# An antibody Fv against NusB, side chain by side chain

The binder covers a surface of helices and loops on NusB, a transcription antitermination protein from Campylobacteraceae. Aromatic and aliphatic side chains lie there among charged residues and stretches of exposed backbone.

Target sequence: MATRHQARQAVVSLLYAYEMGTDSKEFLEEFLEDKKIRNERKTQVVETFNKILEKKDDIDNVFKQHLKDEDISKVGLVERSIIRLGIFEIKFADTDKAVVINEAIELAKELASDTSPRFVNAILDKVSK

Starting Fv: VH: QVELVQSGAEVKKPGESLKISCKGSGYTFTRYWIGWVRQAPGKGLEWMGEIDPDDSDTEYSPSFQGQVTISADKSISTAYLQWSSLKASDTAMYYCARGLNPFTFGLYWGQGTLVTVSS VL: DIALTQPASVSGSPGQSITISCTGTSSKSRGLNPGSWYQQHPGKAPKLMIYEINQRPSGVSNRFSGSKSGNTASLTISGLQAEDEADYYCSSYDFLSGLHVFGGGTKLTVL

Binder residues are marked VH or VL, and unmarked residues belong to the target. Numbering runs sequentially along each chain. All structures and binding effects here are computed predictions, and none is a laboratory measurement. Each mutant is made from and compared with the working design, the best one so far.

## The VL edge and the VH loops

VL Ser29, in CDR-L1, rests against Glu26 and hydrogen-bonds to Glu30. Does VL Ser29 to Arg reduce binding?

Prediction: No, binding is expected to hold. Arginine keeps the Glu26 contact but loses the hydrogen bond, which therefore seems dispensable. No salt bridge appears, and the replacement is not adopted.

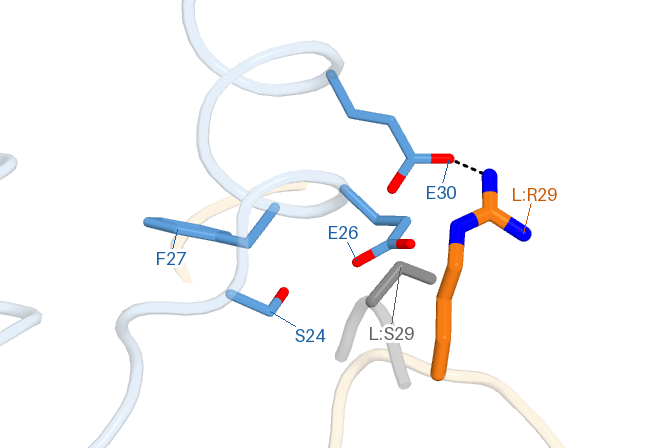
VL Ser29 to Arg near Glu26 and Glu30, with the old side chain gray, the new one orange and target residues blue. Dashes in these pictures mark polar contacts in a single prediction; the text follows the consensus of the predictions, so the two can differ.

In CDR-H3, VH Asn101 touches Ala112, while VH Phe103 lies against Tyr16 and Val78. Do VH Asn101 to Ile and VH Phe103 to Ile together impair binding?

Prediction: Yes, modelled binding is severely impaired. The mutant cannot be placed reliably on the target, so its contacts are unknown and neither replacement can be blamed alone.

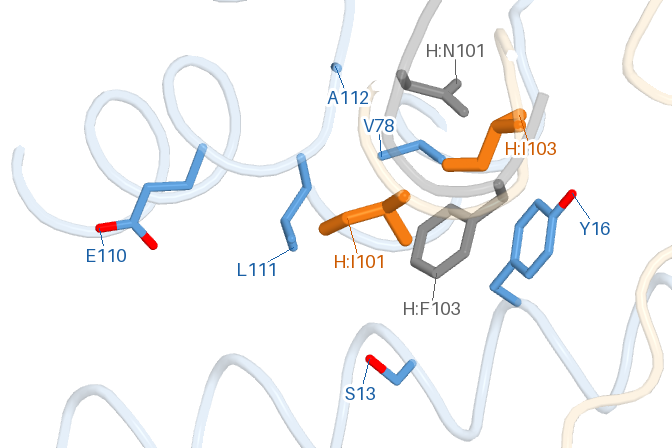
VH Asn101 to Ile and VH Phe103 to Ile, with Tyr16, Val78 and Ala112.

VH Tyr32, in CDR-H1, hydrogen-bonds to Asp114. How does VH Tyr32 to Ala alter the interaction?

Prediction: It leaves the computed interaction about as strong. Alanine makes no lasting contact, and VH Arg31 stops packing against Lys109, suggesting that these contacts contribute little here. The working design keeps tyrosine.

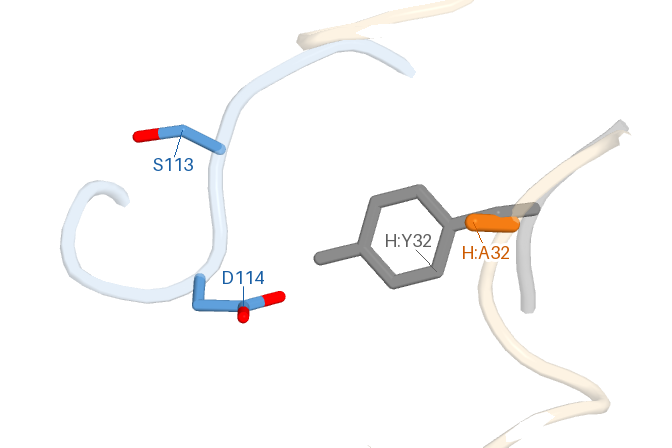
VH Tyr32 to Ala beside Ser113 and Asp114.

VH Leu100, in CDR-H3, touches Ser113. VL Asn33, in CDR-L1, meets Met20 and Gly21 and hydrogen-bonds to Thr22. How does a mutant with VH Leu100 to Tyr and VL Asn33 to Tyr bind compared with the working design?

Prediction: It is expected to bind more weakly. Both tyrosines keep the old packing partners, but the VL hydrogen bond moves from Thr22 to the Gly21 backbone. That exchange, or added bulk at either site, may be responsible.

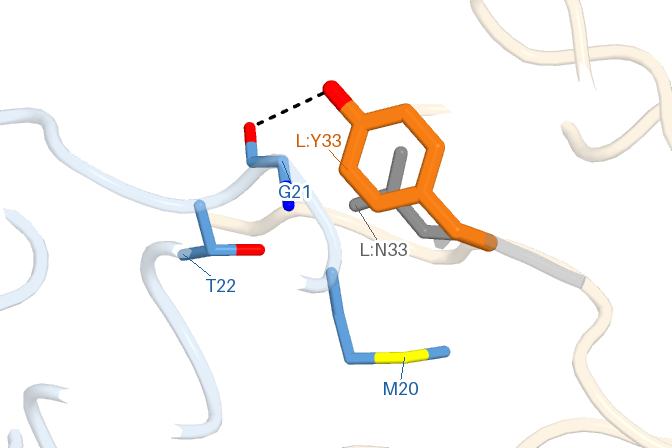
VL Asn33 to Tyr beside Met20, Gly21 and Thr22.

Does VH Asn101 to Phe, at the CDR-H3 contact with Ala112, reduce binding?

Prediction: Yes, it reduces predicted binding. The ring reaches Val78 and Ser113 as well as Ala112, and VL gains hydrogen bonds to Ser24 and the Met20 backbone, while VH Arg31 loses its Lys109 packing. The contacts do not readily explain the decline; perhaps this position suits a small polar residue better than a hydrophobic one.

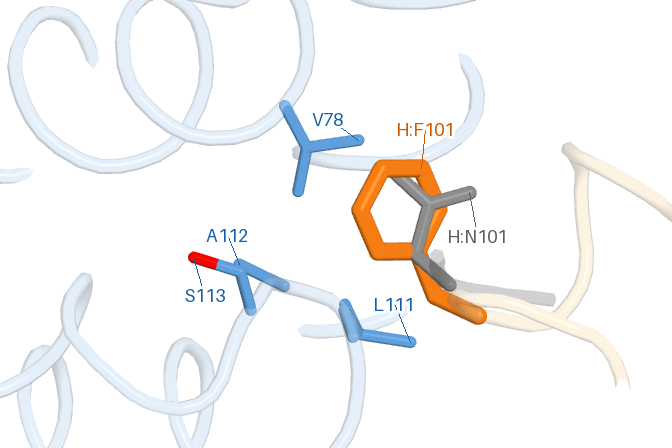
VH Asn101 to Phe among Val78, Ala112 and Ser113.

The ring of VH Phe103 contacts Tyr16 and Val78. Does VH Phe103 to Pro impair binding?

Prediction: Yes, binding is impaired in the model. Proline retains Tyr16 but loses Val78. VH Arg31 also loses its Lys109 packing, while VL Lys68 gains a hydrogen bond to the Met20 backbone. The aromatic ring probably spans this hydrophobic patch better, and proline may also constrain the loop.

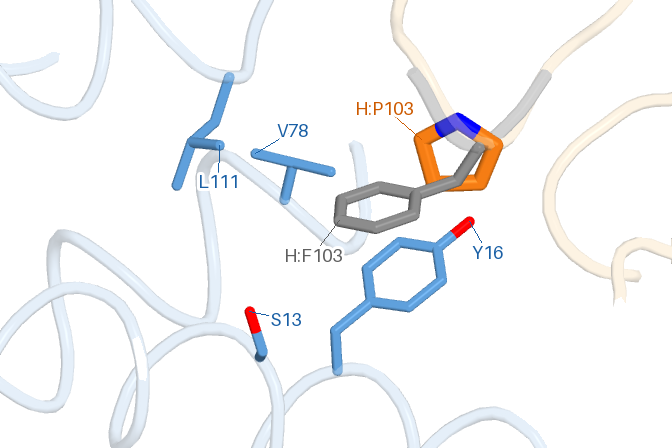
VH Phe103 to Pro with Ser13, Tyr16 and Val78.

## The VL loops and their target partners

VL Ser29 contacts Glu26 and Glu30, and VL Gln55, in CDR-L2, hydrogen-bonds to the Ser73 backbone. How do VL Ser29 to Ile and VL Gln55 to Asn alter the interaction?

Prediction: Its predicted strength is essentially unaltered, and neither is kept. Isoleucine leans on Glu30 without a hydrogen bond, and the shorter asparagine finds no stable partner. VL Glu52 gains a hydrogen bond to Tyr16, while VH Leu100 and VH Asn101 lose their packing. The changes may offset one another or simply be minor.

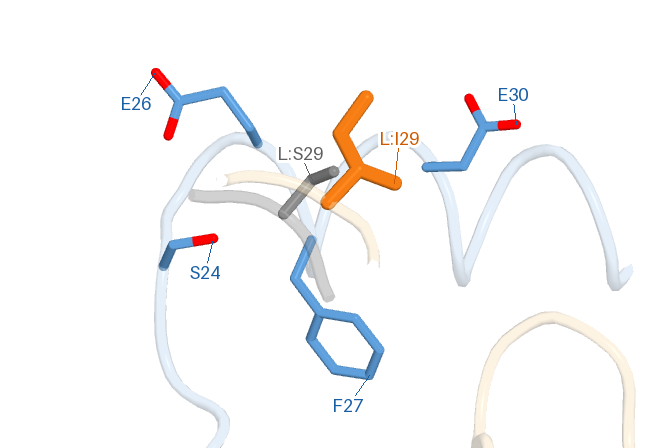
VL Ser29 to Ile near Glu26 and Glu30.

VL Phe95, in CDR-L3, sits against Tyr16, Ala17 and Phe27. How does the VL Phe95 to Trp mutant compare with the working design?

Prediction: It binds more weakly in the model. Tryptophan touches the same residues, and VH Arg31 loses its Lys109 packing. The larger ring may fit less comfortably between these helices, though the contacts alone do not show this.

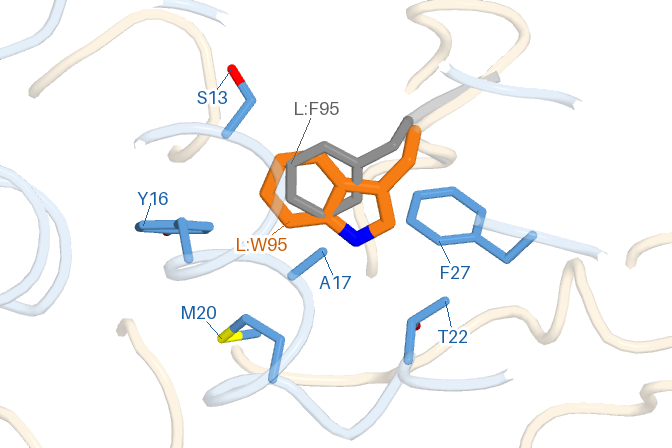
VL Phe95 to Trp among Tyr16, Ala17 and Phe27.

In CDR-L1, VL Lys28 only grazes Ser24 and Glu26, while VL Asn33 engages Met20, Gly21 and Thr22. Do VL Lys28 to Pro and VL Asn33 to Asp reduce binding?

Prediction: Yes, they reduce computed binding. The proline backbone hydrogen-bonds to Ser24, but aspartate loses the Thr22 bond and most of the packing. Making the loop more negative near an acidic surface could also hurt, although the two replacements cannot be separated.

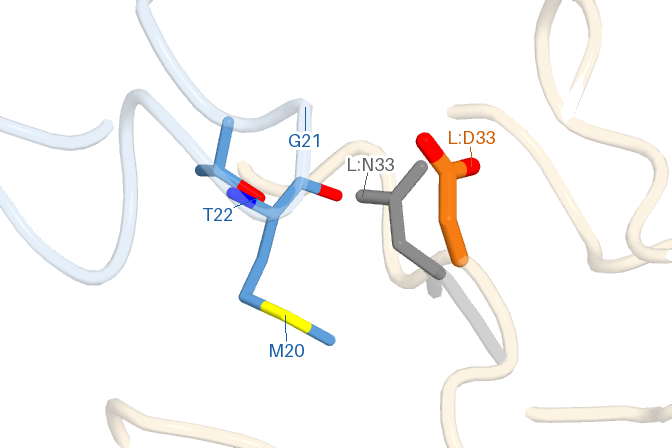
VL Asn33 to Asp beside Met20, Gly21 and Thr22.

VL Gln55 bonds to the Ser73 backbone, and VL Leu96, in CDR-L3, lies on Phe27, Glu30 and Phe31. Do VL Gln55 to Arg and VL Leu96 to Ile impair binding?

Prediction: No, they improve predicted binding, and both enter the working design. Arginine hydrogen-bonds to the backbones of Ser73, Lys74 and Val75 despite the like charge of nearby Arg80, while isoleucine keeps leucine's partners. VL Glu52 gains a bond to Tyr16, and VH Leu100 and VL Asn33 lose packing. Arginine's reach and multiple donors suit exposed carbonyls and plausibly help, but neither replacement is tested alone.

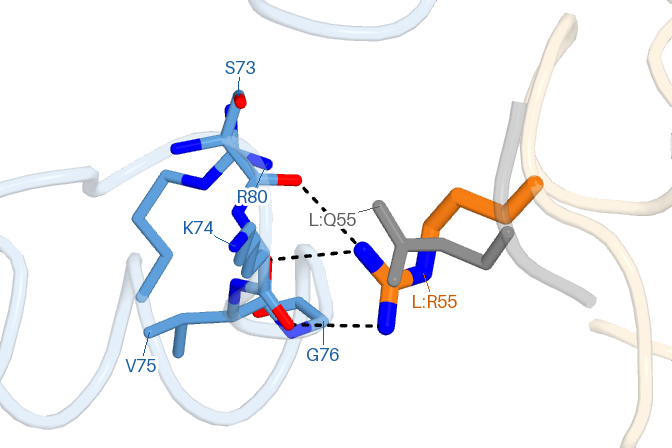
VL Gln55 to Arg with Ser73, Lys74, Val75 and Arg80.

VL Leu32, in CDR-L1, has no persistent target contact. How does VL Leu32 to Val alter the interaction?

Prediction: The modelled interaction is about as strong as before, and leucine stays. Valine also lacks a steady partner, which probably explains the tolerance. New contacts from VL Asn33 to Met20 and VL Ile96 to Asp34 bring no evident benefit.

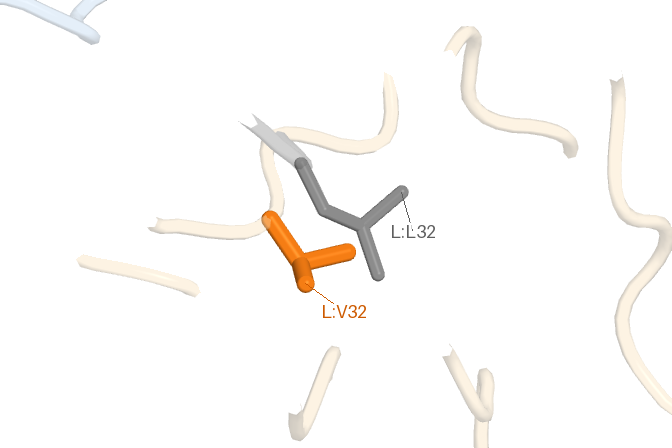
VL Leu32 to Val, with no target residue near enough to draw.

VL Gly35, in CDR-L1, brushes Met20, and VL Arg55 bonds to the backbone from Ser73 to Val75. How does a mutant with VL Gly35 to Gln and VL Arg55 to Leu bind?

Prediction: It is predicted to bind more weakly than the working design. Glutamine settles against Met20, whose backbone now bonds to VL Asn33, but leucine only skims Ser73 and Gly76. Losing arginine's hydrogen bonds is a likely cause, although glutamine may contribute.

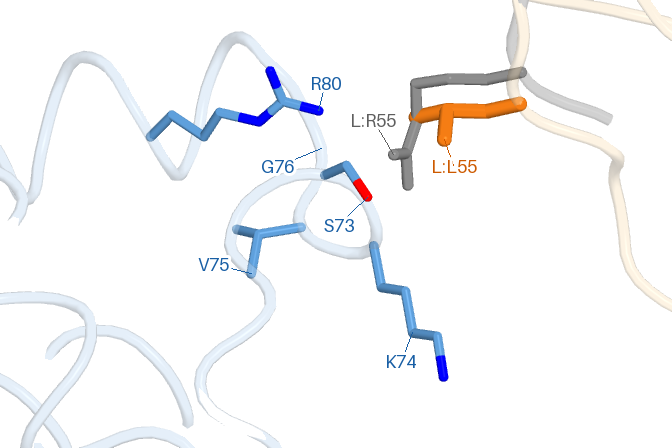
VL Arg55 to Leu beside Ser73, Lys74, Val75 and Gly76.

## CDR-H3 and neighbouring CDR-L3

VH Thr104 lightly contacts Tyr16, while VL Ile96 rests on Phe27, Glu30 and Phe31. Do VH Thr104 to Glu and VL Ile96 to Tyr reduce binding?

Prediction: Yes, expected binding falls sharply. Glutamate hydrogen-bonds to Tyr16 while VL Glu52 loses that bond, and tyrosine gives up Phe27. Added CDR-L1 contacts with Met20, Gly21 and Ser24 do not compensate. A charge beside the hydrophobic patch, an ill-fitting ring, or both could be responsible.

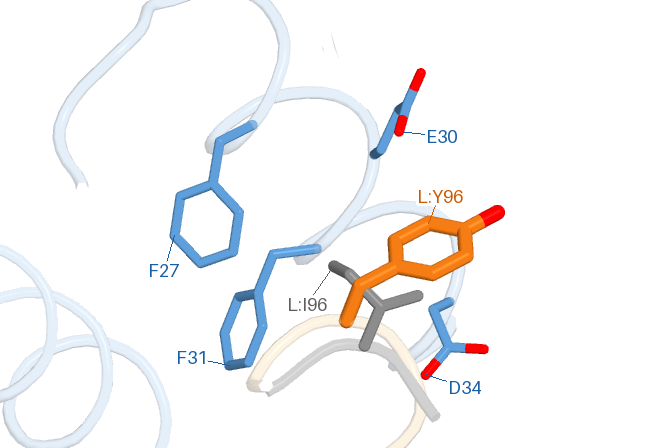
VL Ile96 to Tyr with Phe27, Glu30 and Phe31.

VH Pro102 lies against Leu111. Does VH Pro102 to Tyr impair binding?

Prediction: No, it improves computed binding and joins the working design. Tyrosine keeps the packing and adds a backbone-to-backbone hydrogen bond with Leu111. VH Asn101 now reaches Val78, and VH Phe103 reaches Ser13. Proline has no backbone NH, so supplying that donor may explain the gain.

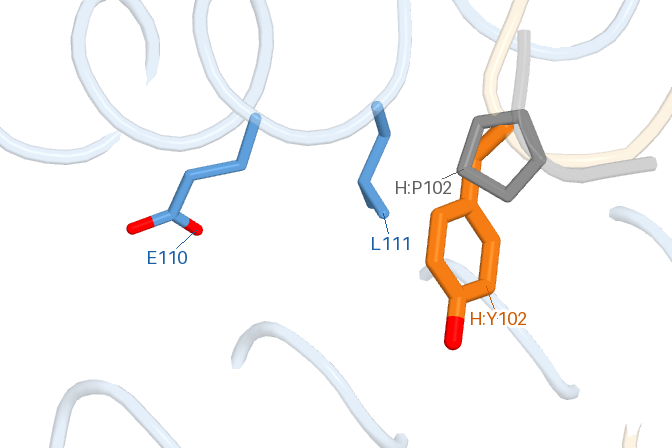
VH Pro102 to Tyr beside Glu110 and Leu111.

VH Tyr102 now meets Leu111 through both packing and a backbone bond. How does VH Tyr102 to Lys alter the interaction?

Prediction: It leaves predicted binding much the same, and tyrosine is retained. Lysine preserves both Leu111 contacts, and VL Asn33 regains Gly21. That such different side chains perform alike suggests that the advantage over proline lies in the backbone.

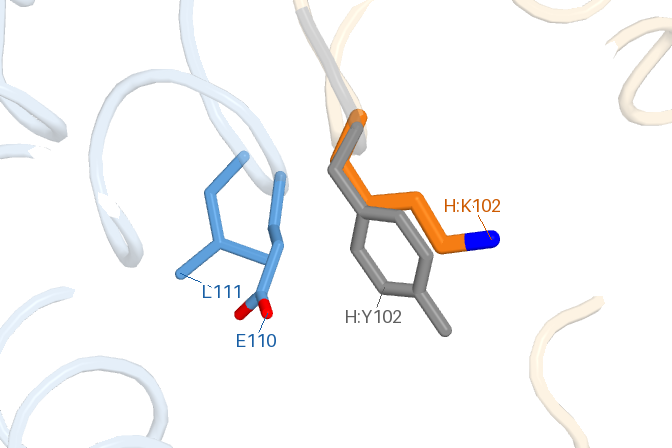
VH Tyr102 to Lys beside Glu110 and Leu111.

VH Leu100 now makes only glancing contact with Ala112 and Ser113. How does the VH Leu100 to Val mutant compare with the working design?

Prediction: It is expected to bind about equally well and is not adopted. Valine's contacts are just as faint, so shortening this side chain probably removes little of value.

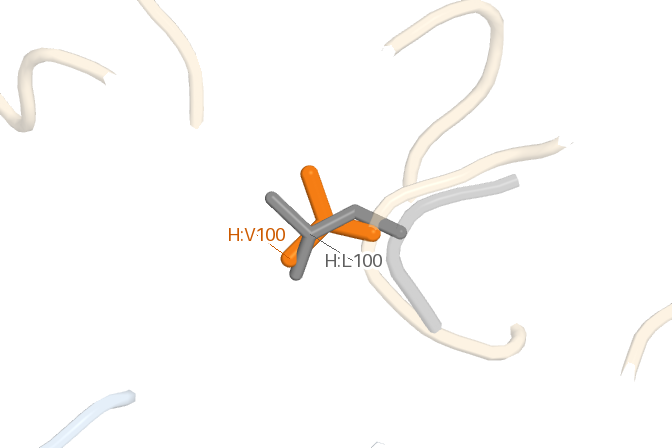
VH Leu100 to Val, with no target residue within drawing range.

## The whole interface

The best design overall carries VH Pro102 to Tyr, VL Gln55 to Arg and VL Leu96 to Ile. It is predicted to bind far better than the starting Fv, with a confidently modelled interface.

Final Fv: VH: QVELVQSGAEVKKPGESLKISCKGSGYTFTRYWIGWVRQAPGKGLEWMGEIDPDDSDTEYSPSFQGQVTISADKSISTAYLQWSSLKASDTAMYYCARGLNYFTFGLYWGQGTLVTVSS VL: DIALTQPASVSGSPGQSITISCTGTSSKSRGLNPGSWYQQHPGKAPKLMIYEINRRPSGVSNRFSGSKSGNTASLTISGLQAEDEADYYCSSYDFISGLHVFGGGTKLTVL

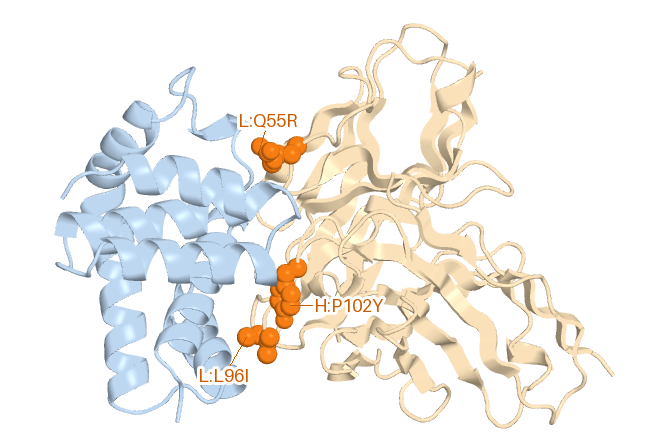
The final complex, with the target pale blue, the binder pale orange and side chains that differ from the start as orange spheres.

The predictions favor moderately sized hydrophobic side chains against the target's aromatic residues: VH Phe103 on Tyr16 and Val78, VL Phe95 on Tyr16, Ala17 and Phe27, and an aliphatic residue such as VL Ile96 on Phe27 and Phe31.

They also favor hydrogen bonds to the target's backbone. VH position 102 appears to need a free backbone NH for Leu111, and VL position 55 a long donor such as arginine for Ser73 to Val75, though the latter evidence comes from paired replacements. Asparagine remains the preferred residue at VH 101 and, again from paired evidence, at VL 33 beside Thr22. VL positions 29 and 32 and VH positions 32 and 100 tolerate some change.

The predictions argue against proline at VH 102 or 103, phenylalanine at VH 101 and tryptophan at VL 95. They argue most strongly against isoleucines at both VH 101 and 103, and against VH Glu104 combined with VL Tyr96.